# Design review: a minibinder against a bacterial molybdenum cofactor carrier

Target, a bacterial molybdenum cofactor carrier: MPRSAPRHHTVEKIISGGQTGVDRAALDIALELGIPCGGWCPKGRRAEDGVLPPRYPLAETEIGDYRQRTRRNVQAADGTLILTRGALGGGSALTRSLAGKLGKPCLVVNLAQDRNLRPVRTWIKTNGIGVLNVAGPRESGQSGIYDEARRFLTRMLGARKSGAQSPARRKKASTPST

Starting binder: METERERALREFQEQRESFLRGLRRDYAEAFRKGGSTAKLAEAFLRELRWLGEDYPEFREIVEEDAEAIERAERRRR

Co-folded model of the target and the binder:
């Protein structure tokens, strides 16, 4: 047996491109839960809603093109989760195509049909995914997708094992008012 | 009702417009700072090759964009 135990763990790090919609939801949830996050953003820290705030710990690619940073995030992760409403199109279809070309696991969740966490959790376990790239439409492409992605990711990541505690939550919990 | 051809065209135009906006911004920033555009051009030409592979039915347009970048770089030397 090459390993003594299967990898049964929560996601250890979230990465995304920082765009509005799904990308932003992933970063915001990671920060809220104290999960390490990062990823690549375009040169200039660009997103459709302006320059990304410094709190998002993203590295810039060489150019302001969104495709370059998408490819780097797929490559840097153990697998890519795409959250969408309906069929893949535009940048989400590109992300899936890039994952295939790079031999990286990729799972698509259609939030309009099924929000069951079991397929995602099985996929993470089966593929040993510690660094998860999260992708999907920008907010202008599917209005409301940020909130839907936040709700799904909160459920998916919120039931973490005791060893994956948020450092910010531990600090907050140790300073009660008297 | 949107056909597959119409969807492919819309998706290509969105990707190309995004690419061109990034190109214009990066070049404008490079000119303001007095920085080299040679590495910038190389990076954009690489991404154009990917774009042409992803949308082969629009490869001629992508090749015209690539030629424009190459011409602009020759004039700046």

All structures and binding outcomes described here were computed predictions, and none was measured experimentally.

## Step 1: V62T

The binder's Val62, in its third helix, had no lasting contact with the target. With threonine there, predicted binding was much weaker, and the starting design was kept. The variant could not be placed reliably on the target. Contacts did not explain this, though a polar hydroxyl may have disturbed the binder's own packing.

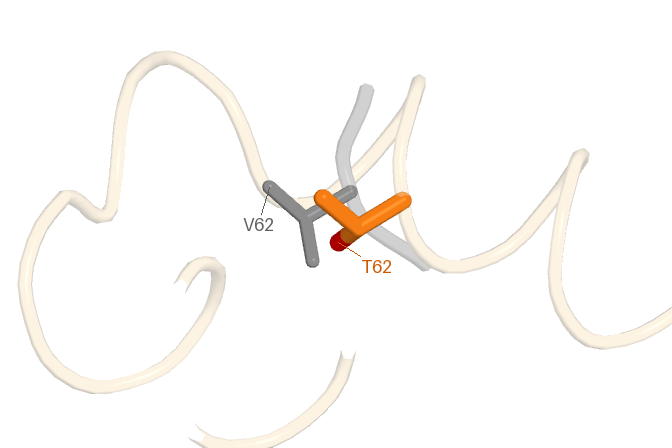
V62T overlaid on the earlier pose, with the old side chain gray and the new one orange; target residues, blue in the close-ups, are too distant to appear here. In every panel, a dashed line is a polar contact in that particular model; a bond that most other predictions lack is treated as absent in the text.

## Step 2: E11K/D26N/E29W/F44Y

In the binder's first helix, Glu11 had no regular partner, Glu29 grazed target Arg46, and Asp26 formed a salt bridge with that arginine and a hydrogen bond to the target's Gly64 backbone. Phe44, in the second helix, rested against target Ile63.

The modelled interface deteriorated sharply, and the set was dropped. No dependable binding arrangement emerged. Neutralizing Asp26 was a plausible cause, but the four changes could not be separated.

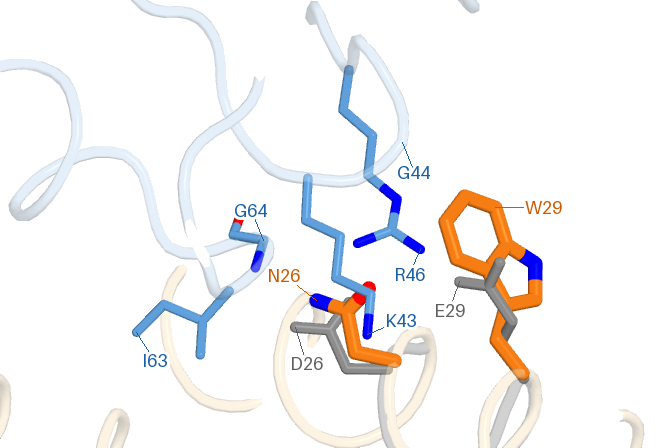
D26N and E29W overlaid on the earlier pose, near target Lys43, Gly44, Arg46, Ile63 and Gly64.

## Step 3: W50L

Trp50, in the binder's second helix, lay against target Arg71. Replacing it with leucine made predicted binding stronger, and W50L was carried forward. Leucine kept the Arg71 contact, while binder Arg46 lost its salt bridge to target Glu62. The contacts gave no clear reason for the gain; the smaller side chain may have fitted more easily beside the arginine.

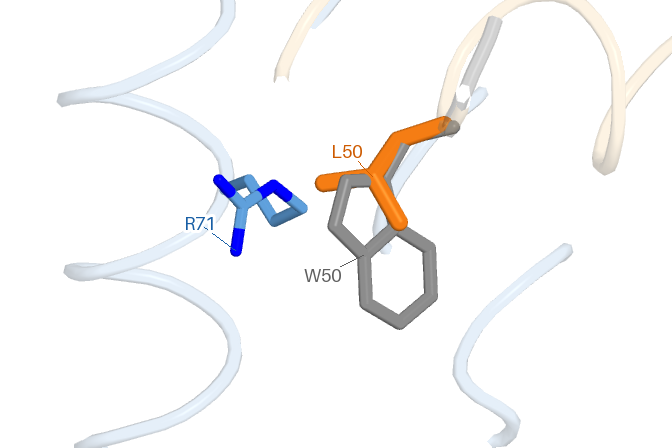
W50L beside target Arg71, with the old binder overlaid on the new pose.

## Step 4: F19Q/D26E/E47L/Y55H

Binder Glu47, in the second helix, touched target Ile63 and Gln68 and paired with Arg71, although it sat near the like-charged Asp65. In the first helix, Phe19 brushed target Asp65, and Asp26 engaged the target loops at Arg46 and Gly64. Tyr55, in a binder loop, had no persistent contact.

Predicted binding was far weaker than for the best design so far, and none of the changes was kept. The complex had no well-defined arrangement. Placing leucine where an acid had met an arginine may have been costly, though that change was not isolated.

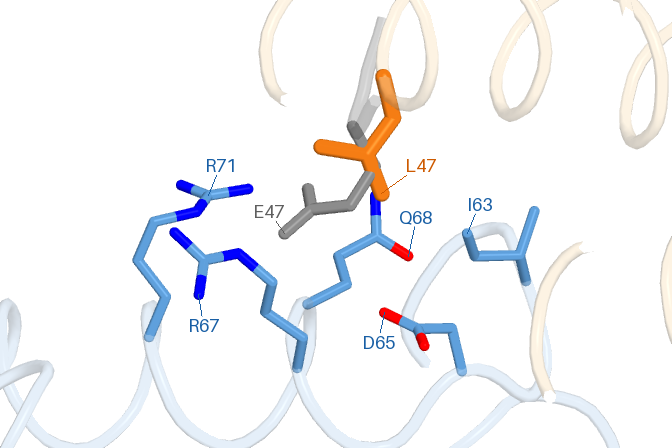
E47L overlaid on the earlier pose, among target Ile63, Asp65, Arg67, Gln68 and Arg71.

## Step 5: L51I

Leu51, in the binder's second helix, leaned on target Arg67. The modelled interface deteriorated with isoleucine, so leucine stayed. Ile51 still reached Arg67, which suggested a problem of shape: isoleucine branches closer to the backbone and suits a helix somewhat less well.

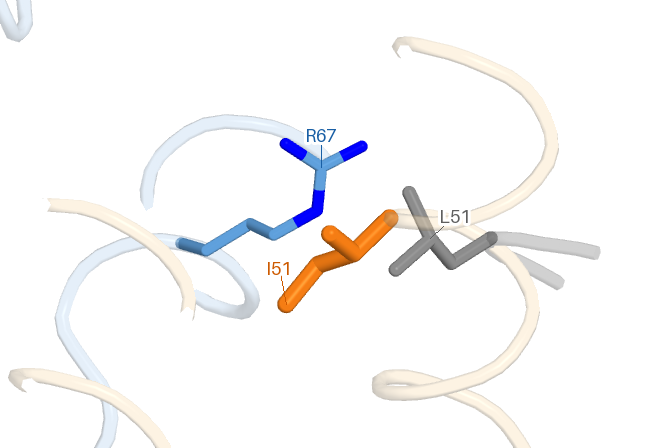
L51I next to target Arg67.

## Step 6: F19H/L40A/L51M/Y55V

Of these four binder residues, only Leu51 had a firm contact, with target Arg67. Phe19 skimmed target Asp65, second-helix Leu40 lightly met target Lys43, Glu62 and Ile63, and Tyr55 had no regular partner.

The combination gave much weaker predicted binding and was discarded. Its position on the target was uncertain. Altering several hydrophobic side chains at once may have loosened the binder's fold.

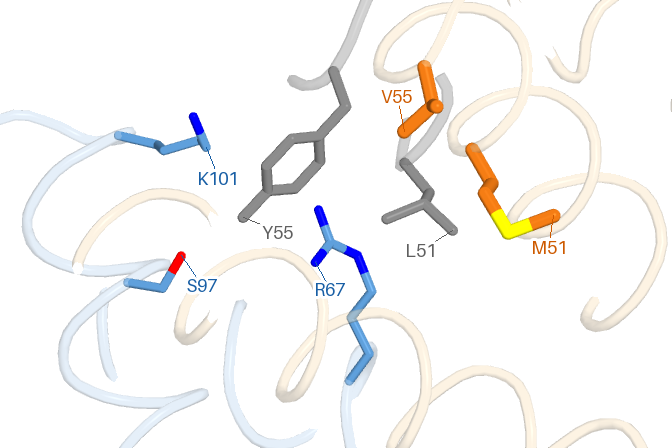
L51M and Y55V overlaid on the earlier pose, with target Arg67, Ser97 and Lys101.

## Step 7: Y55D

The binder's loop residue Tyr55, still without a consistent target contact, was changed to aspartate alone. The modelled interface deteriorated greatly, and tyrosine was retained. No reliable placement was found. No lost contact accounted for this, but the ring may have supported the loop in a way a small acid could not.

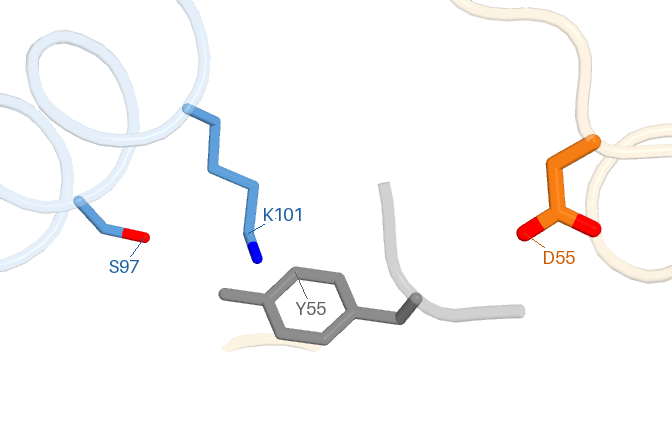
Y55D overlaid on the earlier pose, near target Ser97 and Lys101.

## Step 8: L51A

This change cut binder Leu51, which lay against target Arg67, back to a methyl group. Predicted binding became far weaker, and the change was rejected. The variant had no trustworthy docked position. Together with the milder loss from isoleucine, this implied that both the bulk and the shape of leucine mattered.

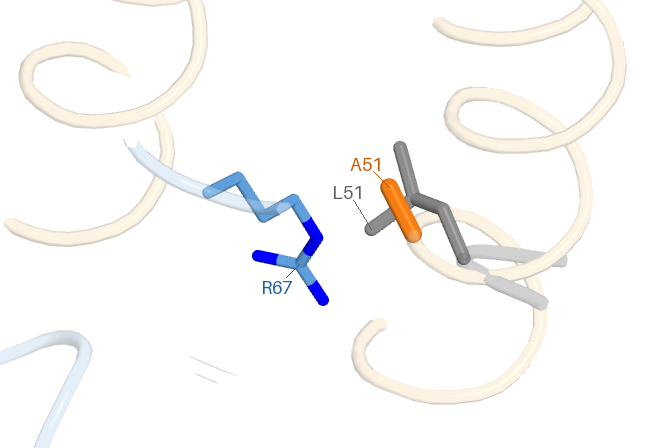
L51A next to target Arg67.

## Step 9: F19L

Phe19, in the binder's first helix, made only glancing contact with target Asp65. With leucine the modelled interface improved, and F19L joined W50L in the best design so far.

Leu19 settled against target Asp65 and Arg67. Binder Ser18 gained a hydrogen bond to Asp65, binder Asp54 gained a salt bridge to target Arg71, and binder Glu47 no longer sat close to the charge of Asp65. Removing the rigid ring probably let the first helix seat better.

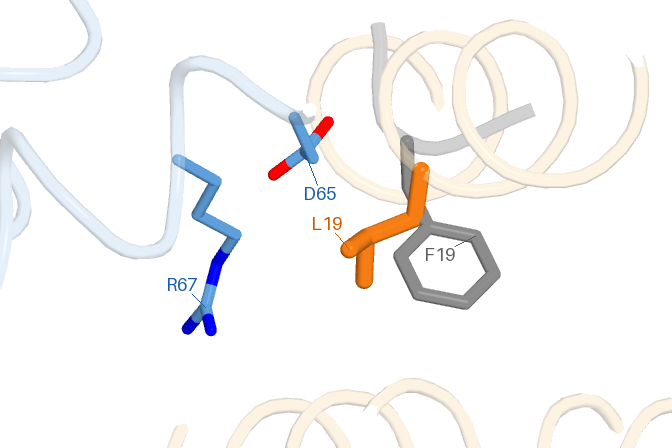
F19L beside target Asp65 and Arg67.

## Step 10: L19F/R25I/D26M/F44W

Binder Leu19 contacted target Asp65 and Arg67, and Phe44 contacted target Ile63. The first-helix residues Arg25 and Asp26 both hydrogen-bonded to the target's Gly64 backbone, with Arg25 also lying against the like-charged target Arg46.

Much weaker predicted binding followed, and the set was abandoned. Trp44 spread across target Ile63, Gly64 and Asp65, but Phe19 and Ile25 made only faint contacts and Met26 held none. The bond from binder Ser18 and a salt bridge from binder Glu47 to target Arg67 disappeared, and Glu47 again neared Asp65. These losses probably outweighed a restored salt bridge from binder Arg46 to target Glu62.

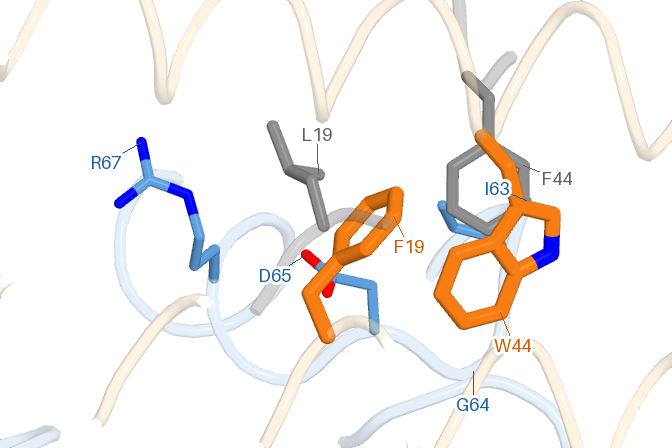
F44W and L19F with target Ile63, Gly64, Asp65 and Arg67.

## Step 11: D54S

Asp54, at the end of the binder's second helix, formed salt bridges with target Arg67 and Arg71. It also touched target Lys101 and made a backbone hydrogen bond to it. On changing it to serine, the modelled interface deteriorated severely, so aspartate stayed.

Ser54 merely rested against Lys101. Binder Glu47 picked up a salt bridge to Arg71, but this apparently could not replace a carboxylate serving both arginines.

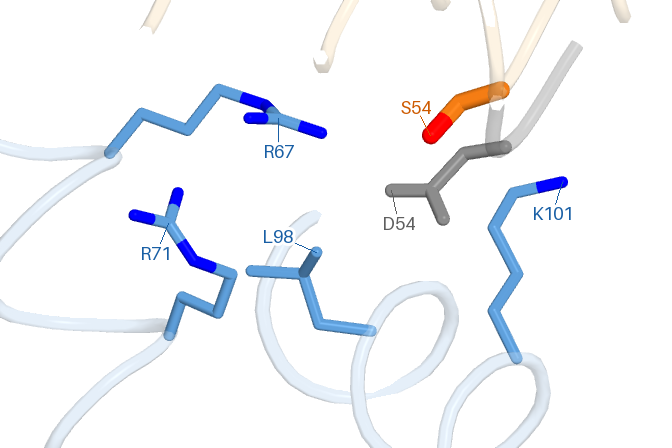
D54S among target Arg67, Arg71, Leu98 and Lys101.

## Step 12: L40F

Binder Leu40 now sat against target Lys43. Predicted binding was weaker with phenylalanine, which was not adopted. The ring only skimmed target Lys43, Glu62 and Ile63, although binder Asp26 gained a salt bridge to Lys43. The larger, flat side chain seemingly fitted these loops less well.

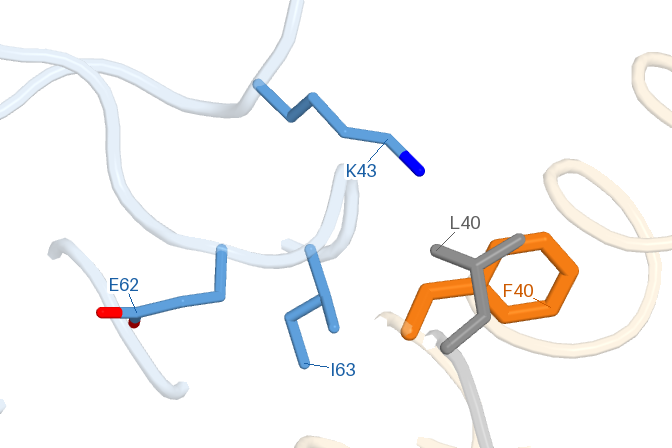
L40F near target Lys43, Glu62 and Ile63.

## Step 13: Y55N

In the best design so far, binder Tyr55 hydrogen-bonded to target Ser97 and lay along Lys101. Asparagine left predicted binding far weaker and was discarded.

Asn55 held neither contact, and binder Asp54 lost its backbone bond to Lys101. A new salt bridge from binder Glu29 to target Arg46 did not compensate. As with aspartate, a short polar side chain probably lacked the bulk to support this loop.

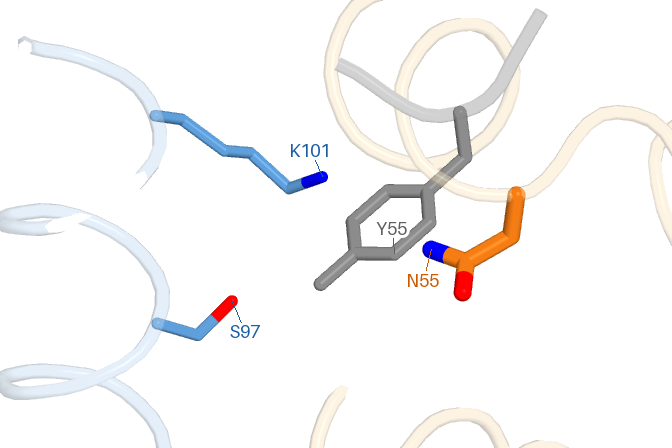
Y55N near target Ser97 and Lys101.

## Step 14: E11L/L19V/R25H/L50I

Binder Glu11 grazed target Ser97, Leu19 met target Asp65 and Arg67, Arg25 engaged target Arg46 and Gly64, and Leu50 rested on target Arg71. The modelled interface deteriorated, and all four changes were dropped.

Leu11 just reached target Ala93, Val19 kept only Arg67, His25 kept only Arg46, and Ile50 lightly touched Arg67 and Arg71. Binder Ser18 lost its bond to Asp65 and binder Asp54 its bridge to Arg71, while binder Arg46 and Glu47 gained salt bridges. Poorer packing at positions 19 and 50 was a possible cause, but neither change was tested alone.

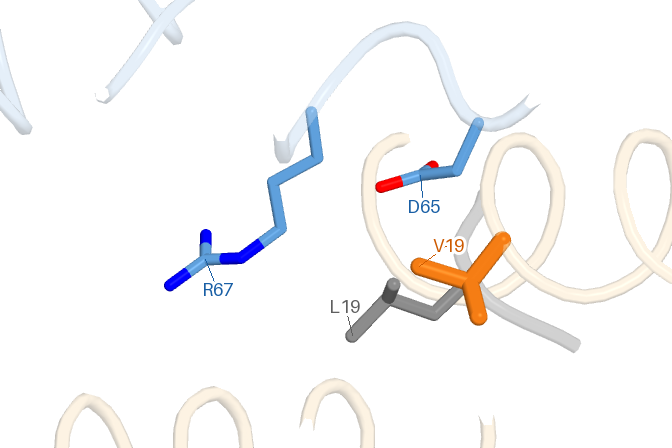
L19V beside target Asp65 and Arg67.

## Step 15: G22S/Y27I/F31Q/F44Y

Gly22, Tyr27 and Phe31, in the binder's first helix, had no sustained target contacts, while Phe44 leaned on target Ile63. Predicted binding was stronger, and all four changes were kept.

Ser22 nestled against target Asp65 and hydrogen-bonded to its backbone. Tyr44 retained Ile63, and Ile27 and Gln31 found no regular partners. Binder Glu47 gained packing against target Arg67 and a salt bridge to Arg71. Serine offered an appealing explanation, since a short hydroxyl can reach a loop backbone in little space, but no single change could be credited.

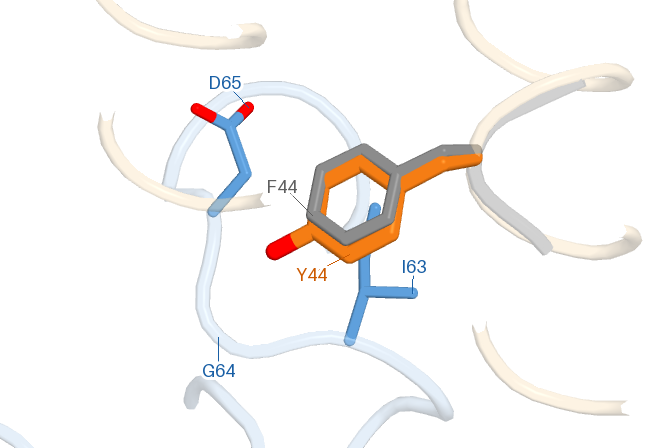
F44Y with target Ile63, Gly64 and Asp65.

## The resulting design

The step 15 design was the best overall, with far stronger predicted binding than the start and a confidently modelled interface. It carried F19L/G22S/Y27I/F31Q/F44Y/W50L.

Final binder: METERERALREFQEQRESLLRSLRRDIAEAQRKGGSTAKLAEAYLRELRLLGEDYPEFREIVEEDAEAIERAERRRR

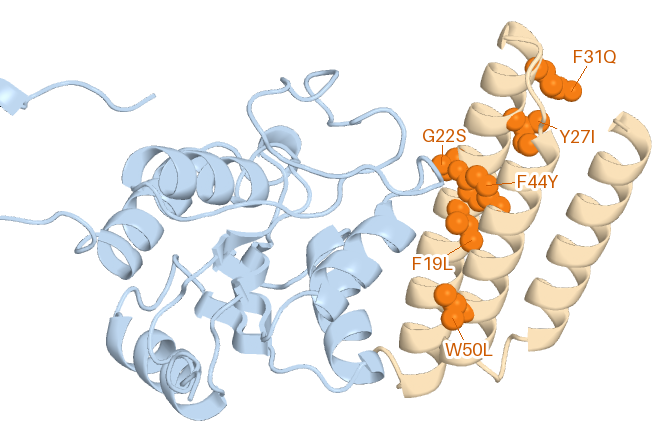
The whole final complex, with the target pale blue, the binder pale orange and the side chains that differ from the start as orange spheres.

## What this target wants

The predictions favored binder acids facing target Arg67 and Arg71, supplied by Glu47 and, on the most direct evidence, Asp54. Around them they favored leucines at binder positions 19, 50 and 51, with Leu40 against target Lys43 and Tyr55 against target Lys101.

Along the target loop from Ile63 to Asp65, the favored design offered an aromatic ring at position 44 and short hydrogen-bonding side chains at Ser18, Ser22 and Asp26, the last also pairing with target Arg46. Binder Gln15 reached target Arg67 and Leu94. None of these positions was tested singly.

The predictions argued against removing the charge of Asp54, shrinking Tyr55 to a small polar residue, shortening or reshaping Leu51, and placing large rings at 19, 40 or 50. They also disfavored threonine at binder Val62, so positions away from the interface should not be assumed free to change.